Substitutions in a minibinder against a cold shock domain protein

The target was a cold shock domain-containing protein from Brucellaceae: MNMATGKVLLFHNGYGFIAAEPCNVFFHRSVIDGDTPKAGDTVRYDAVPSGMNSPKATSVRVIDPAVLAEAERVFGAS

The starting minibinder was: SKNNKKIIKMMKKLIKKIKKLKLSKKAKKSLKEIEKFVNLFEKSQIDEETLKAFKKDLKKLYKEVKKEQ

In silico complex, binder last:
């Protein structure tokens, strides 16, 4: 399981892309757990290689902005 | 692949056709998002089945907009 965090580039009509390096991660609404993602949201996701194709997410969950802000406050202040 | 490039080209042509029609505010927003997807699809290696499904949804938008003319 390859858990990662990334920002949603766009989500429209059940299709989406998550910003990632070296290539963006594609996902379909069928793998969304919880809130529907929108552009700018930060998501936690699992992705698998898709042969010669770009990786696809197998699960996507929106992370509450309040939770992200608190984590940055606690761990970003050194 | 050659098939993916062909599908993307067909989607771009269809977007041009839709732009020539009268568009509601909602249809204009949807088309802007579709253009962003086509650009990302072009820069990515997305499976043919997904591209075909997306093109089918774009054709549906075209038919709906033409009905409203």
């Amino acid at each position: 399981m390859n858990m990662a965090t990334g920002k949603v580039l766009l989500f429209h009509n059940g299709y989406g892309f998550i910003a990632a390096e070296p290539c963006n991660v594609f996902f379909h609404r069928s793998v969304i757990d919880g809130d529907t993602p929108k552009a700018g949201d930060t998501v936690r996701y699992d992705a698998v290689p898709s042969g010669m194709n770009s990786p696809k997410a197998t699960s996507v969950r929106v992370i509450d902005p309040a939770v992200l802000a608190e984590a940055e406050r606690v761990f970003g202040a050194s | 692949s050659k098939n993916n490039k062909k599908i993307i080209k067909m989607m771009k042509k269809l977007i041009k056709k839709i732009k020539k029609l009268k568009l509601s505010k909602k249809a204009k927003k949807s088309l802007k998002e579709i253009e962003k997807f086509v650009n990302l699809f072009e820069k990515s290696q997305i499976d043919e089945e997904t591209l075909k499904a997306f093109k089918k949804d774009l054709k549906k938008l075209y038919k709906e907009v033409k009905k409203e003319q």

Every structure and outcome described here came from a model's prediction, and none from an experiment.

1. Should Glu33Asp/Thr50Val be adopted, the model predicted, the target would be held about as tightly as before. In the binder's second helix, Asp33 still lay against target His12, while in the third, Val50 kept the threonine's contact with target Phe26 and also reached Tyr15. Binder Asp47 gained a hydrogen bond to target Asn53, but binder Phe41 came off Phe26, so gains and losses may have cancelled. The starting design remained the parent.

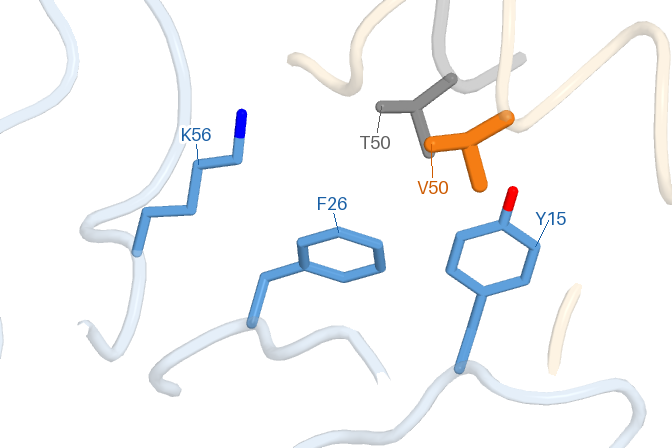
Thr50Val beside target Tyr15, Phe26 and Lys56, with the old side chain gray, the new one orange and the target's residues blue. Only one of the repeated predictions is pictured each time, with dashes for its possible hydrogen bonds; the discussion ignores those that don't recur across predictions.

2. The model suggested that Asp47Leu/Thr50Ser left affinity lower than before. In the parent, Asp47 reached from the loop between the second and third helices to form a salt bridge with target Lys56, and Thr50 rested on target Phe26. The variant could not be placed reliably, but leucine has no charge and serine lacks threonine's methyl group, so either could have contributed.

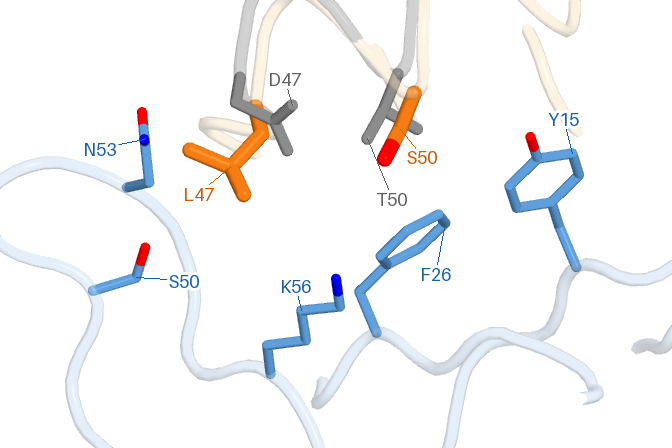
Asp47Leu/Thr50Ser near target Tyr15, Phe26, Asn53 and Lys56.

3. The Ser30Pro/Ala53Tyr variant's predicted affinity decreased. Binder Ser30 had hydrogen-bonded to target His12, and binder Ala53 had only grazed target Tyr15. Proline removes the hydroxyl and can distort a helix, while tyrosine needs much more room than alanine. Without a dependable structure of this complex, both explanations stayed open.

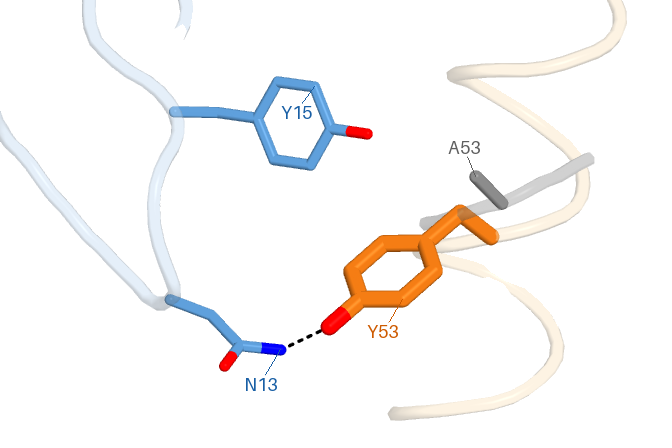
Ala53Tyr with target Asn13 and Tyr15.

4. Of the parent and the Ser30Ala variant, the better predicted binder was the parent. The variant's position on the target was uncertain. Since alanine suits a helix well and differs from serine only by the hydroxyl, the likeliest cost was the hydrogen bond to target His12.

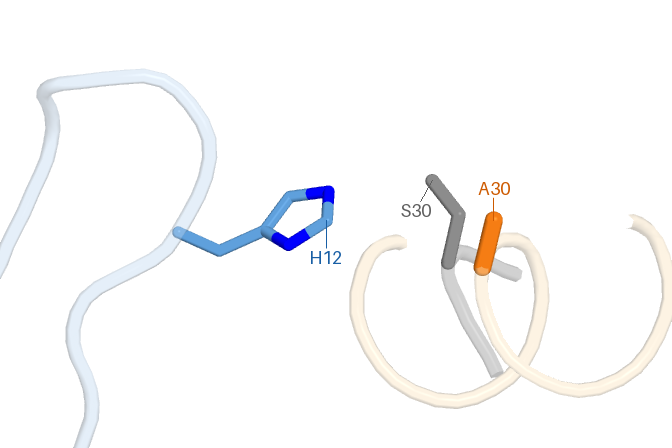
Ser30Ala opposite target His12.

5. In this binder, Ser30Thr reduced predicted binding, and again no trustworthy pose emerged. Threonine retains a hydroxyl, so having one was evidently not enough. Its branched side chain may have sat awkwardly in the helix or aimed the hydroxyl poorly for target His12.

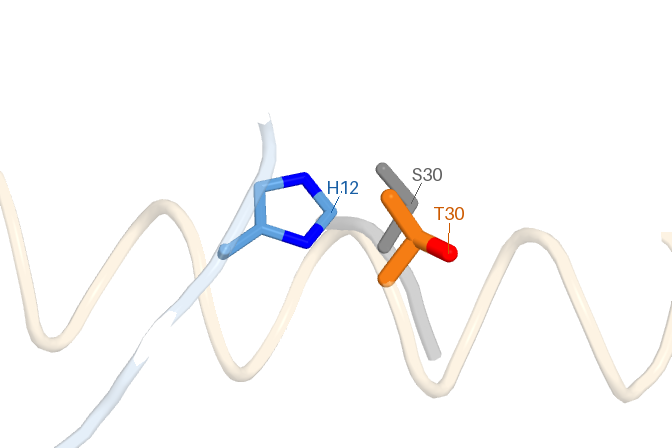
Ser30Thr next to target His12.

6. Following Gln45Asn/Ile46Met, computed affinity increased relative to the parent. In the binder's loop, Asn45 kept the glutamine's contact with target Asn53 and its backbone hydrogen bonds to Ser54, and added a hydrogen bond to the backbone of target Met52. Met46 covered target Phe17 and Phe26, as isoleucine had. The shorter amide may have been better positioned, or the flexible methionine may have fitted the rings more closely. Both substitutions were carried forward.

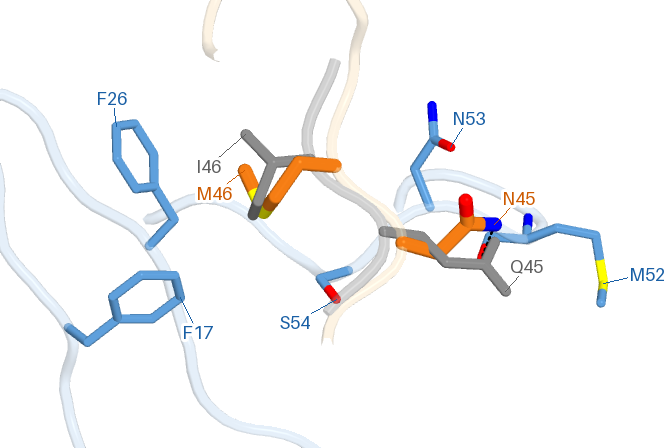
Gln45Asn/Ile46Met among target Phe17, Phe26, Met52, Asn53 and Ser54.

7. With Ser30Asp/Phe37Leu adopted, the target was expected to be held far more tightly. Asp30 preserved the hydrogen bond to target His12, now offering a carboxylate. Leu37 gave up target Phe11 and Gly16 but stayed against Leu10, His12, Tyr15 and Phe17. Binder Phe41 now reached Tyr15, and binder Ser44 met Phe17 and took over from Asn45 the backbone pairing with target Ser54. A smaller residue at 37 may have let the helix settle better, although this pair alone could not apportion the credit. The variant became the parent.

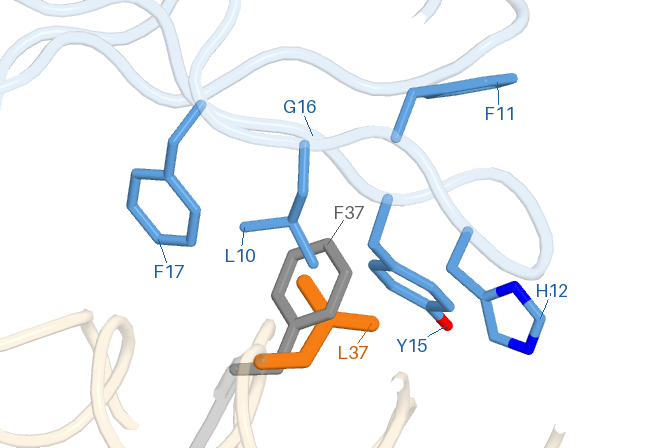
Phe37Leu amid target Leu10, Phe11, His12, Tyr15, Gly16 and Phe17.

8. The model indicated that Met46Phe/Asp47Arg left affinity far lower than before, and it found no convincing arrangement of the complex. Arginine put a positive charge where the binder had paired with target Lys56, presumably trading attraction for repulsion. A rigid phenylalanine may also have fitted target Phe17 and Phe26 less easily than methionine.

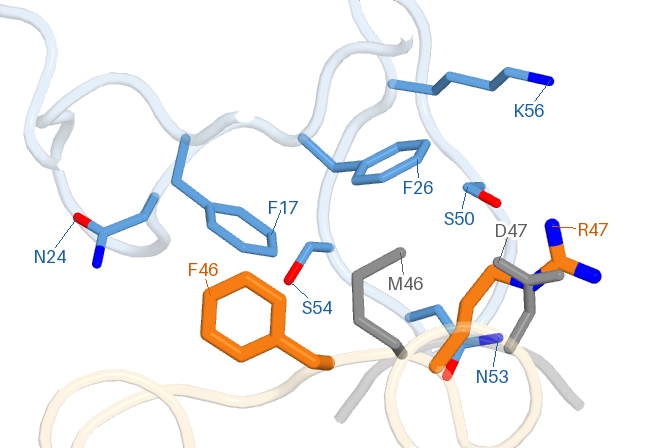
Met46Phe/Asp47Arg with target residues including Phe17, Phe26 and Lys56.

9. The Asp30Thr/Glu33Lys variant's modelled affinity fell sharply. Thr30 merely brushed target His12, with no hydrogen bond, and binder Leu37 lost touch with that ring, though Lys33 lay against it as glutamate had. The missing bond fitted the earlier result with threonine, but replacing two acids with a neutral and a basic residue may also have made a poorer environment for the histidine.

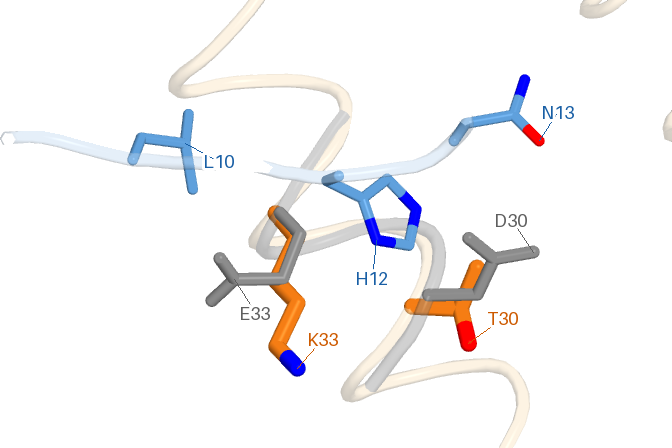
Asp30Thr/Glu33Lys near target Leu10, His12 and Asn13.

10. Between the parent and the Lys36Phe/Asp57Gly variant, the stronger predicted binder was the parent, by a wide margin. Lys36 had only skimmed target Leu10, whereas Asp57 had hydrogen-bonded to target Tyr15. Glycine cannot make that side-chain bond and tends to loosen a helix, which made it the more obvious suspect, but the variant had no reliable pose and the phenylalanine could not be cleared.

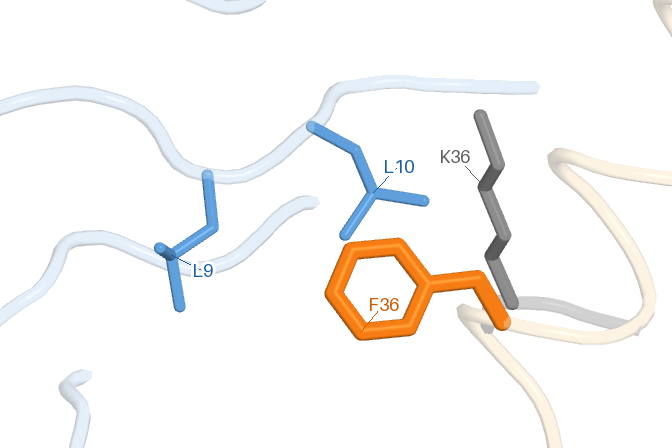
Lys36Phe beside target Leu9 and Leu10.

11. In this binder, Leu40Val/Asn45Leu greatly reduced computed binding. Val40 still touched target Leu10 and Phe17, though valine is shorter than leucine and less comfortable in a helix. Leu45 lay against target Asn53 and took the Ser54 backbone pairing from binder Ser44, but lost the hydrogen bond to target Met52. Binder Leu37 also left target His12. Looser packing, the missing amide or both could have been responsible.

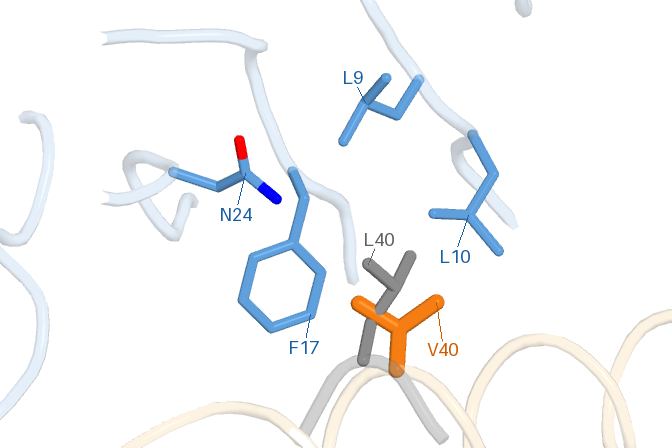
Leu40Val with target Leu9, Leu10, Phe17 and Asn24.

12. After Asp30Pro/Phe54Asp, predicted affinity dropped far below the parent's, and the binding mode was left uncertain. Proline could not supply the aspartate's hydrogen bond to target His12. In the binder's third helix, a small charged residue replaced the ring that had leaned on target Tyr15. Each substitution plausibly removed a separate support.

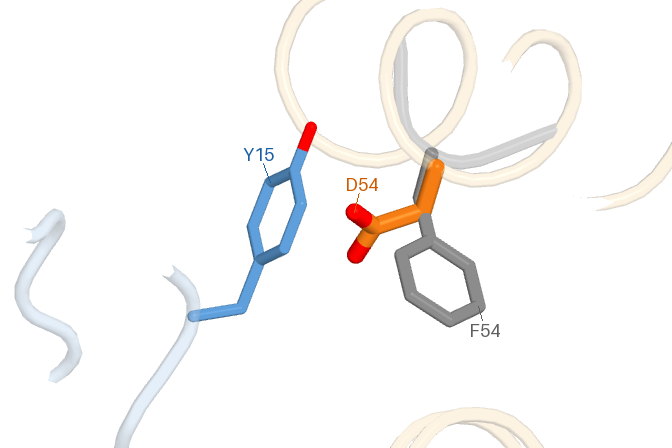
Phe54Asp by target Tyr15, with the variant superimposed on the parent's pose.

13. Were Lys36Met/Ser44Asp adopted, the target would be held far more weakly, according to the model. Yet Met36 made fuller contact with target Leu10, and Asp44 kept the serine's interactions with target Phe17 and Ser54 while adding a hydrogen bond to Asn24. Target His12 even gained a hydrogen bond from binder Glu33 and contact with binder Ile34. The contacts did not explain this result.

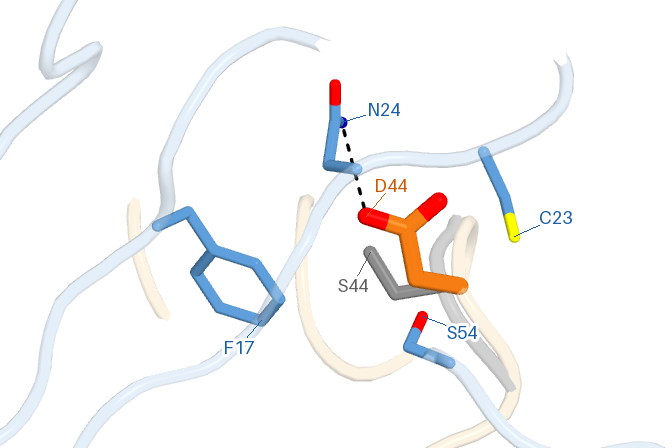
Ser44Asp near target Phe17, Cys23, Asn24 and Ser54.

14. The model suggested that Ile34Phe left affinity higher than before. Isoleucine had scarcely reached target His12 and Asn13 from the second helix, whereas the longer, flat phenylalanine lay against both, probably filling spare room at the edge of the site. Backbone bonding to target Ser54 passed from binder Ser44 back to Asn45, which also regained its packing against target Asn53. This variant became the parent.

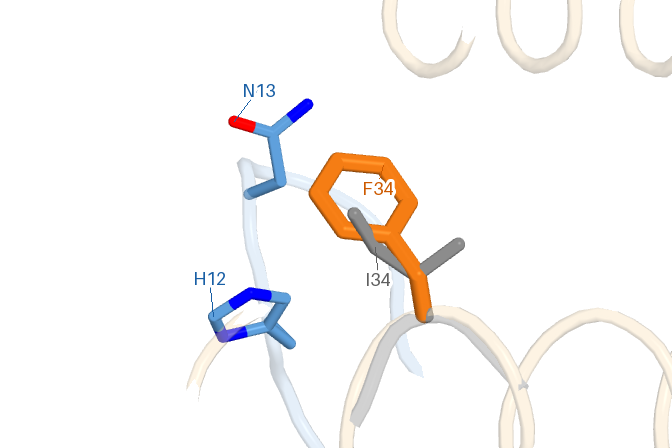
Ile34Phe alongside target His12 and Asn13.

15. The Leu37Ala/Phe54Trp variant's predicted affinity decreased steeply, and its placement could not be trusted. Alanine was probably too short to span target Leu10, His12, Tyr15 and Phe17 as leucine had. Tryptophan kept binder position 54 aromatic but may have crowded Tyr15, and the two effects could not be separated.

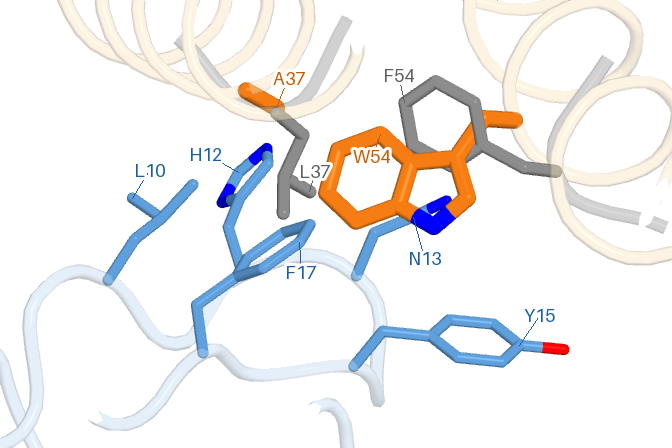
Leu37Ala/Phe54Trp with target Leu10, His12, Asn13, Tyr15 and Phe17.

16. Of the parent and the Leu37Phe variant, the better binder in the model was by far the parent. The restored ring regained target Phe11 and Gly16, but binder Phe34 lost target His12 and Asn13, and binder Phe41 lost target Tyr15. The larger residue seemed to make its own contacts at its neighbours' expense. This reversion isolated the advantage of leucine at 37, at least with Phe34 present.

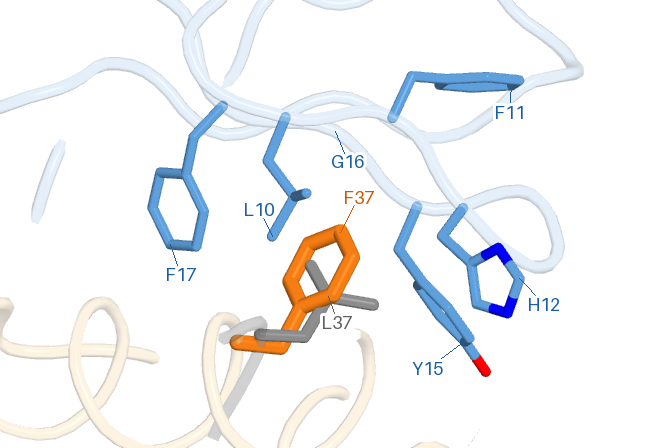
Leu37Phe among target Leu10, Phe11, His12, Tyr15, Gly16 and Phe17.

17. In this binder, Thr50Ile/Lys67Ala did not appreciably alter predicted binding. Ile50 stayed on target Phe26 but lost the hydrogen bond that threonine made to target Lys56 in this parent, perhaps offset by a new one from binder Asp47 to target Asn53. Neither residue at binder position 67 made lasting contact with the target. The parent was retained.

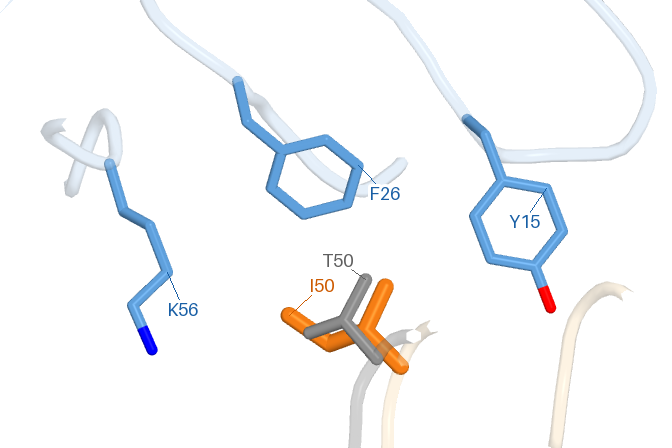
Thr50Ile beside target Tyr15, Phe26 and Lys56.

The best design overall was variant 14, which carried Ser30Asp/Ile34Phe/Phe37Leu/Gln45Asn/Ile46Met. It had a confidently modelled interface and was predicted to bind far better than the starting design.

Its sequence was: SKNNKKIIKMMKKLIKKIKKLKLSKKAKKDLKEFEKLVNLFEKSNMDEETLKAFKKDLKKLYKEVKKEQ

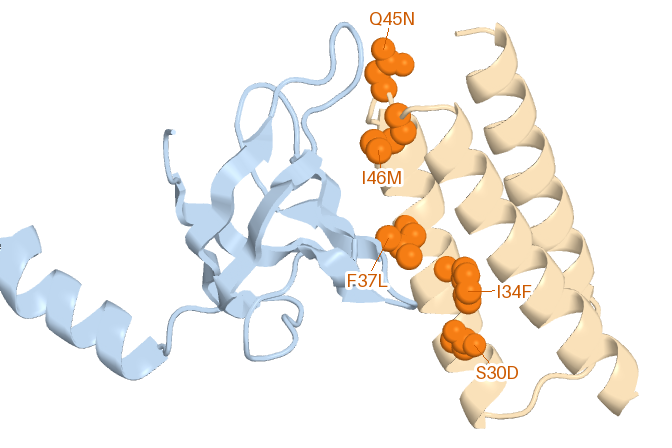
The final complex, with the target pale blue, the binder pale orange and the side chains that differ from the start as orange spheres.

The predictions favored hydrophobic side chains of well-matched size over the target's strand residues Leu10, Tyr15, Phe17 and Phe26. Binder Leu37, Leu40, Phe41, Met46 and Phe54 covered this surface. The clearest size preferences were for leucine over phenylalanine at the central position 37, and for phenylalanine over isoleucine at 34, where the extra length reached target His12 and Asn13. Position 50 appeared more tolerant, taking valine or isoleucine in place of threonine in paired substitutions.

Around that patch, the favored design placed specific polar groups: Asp30 for target His12, Asn45 for the target loop from Met52 to Ser54, Asp47 for target Lys56, and Asp57 for target Asn13 and Tyr15. Position 30 suited a small hydrogen-bonding residue, serine or aspartate, and the predictions went against variants with alanine, threonine or proline there. They also disfavored variants that removed the amide at 45, the acid at 47 or 57, or the phenylalanine at 54, or that shortened 37 or 40, though each of those changes came with a second substitution. Extra contacts alone were a poor guide to predicted affinity, particularly when a bulky residue gained them while its neighbours lost theirs.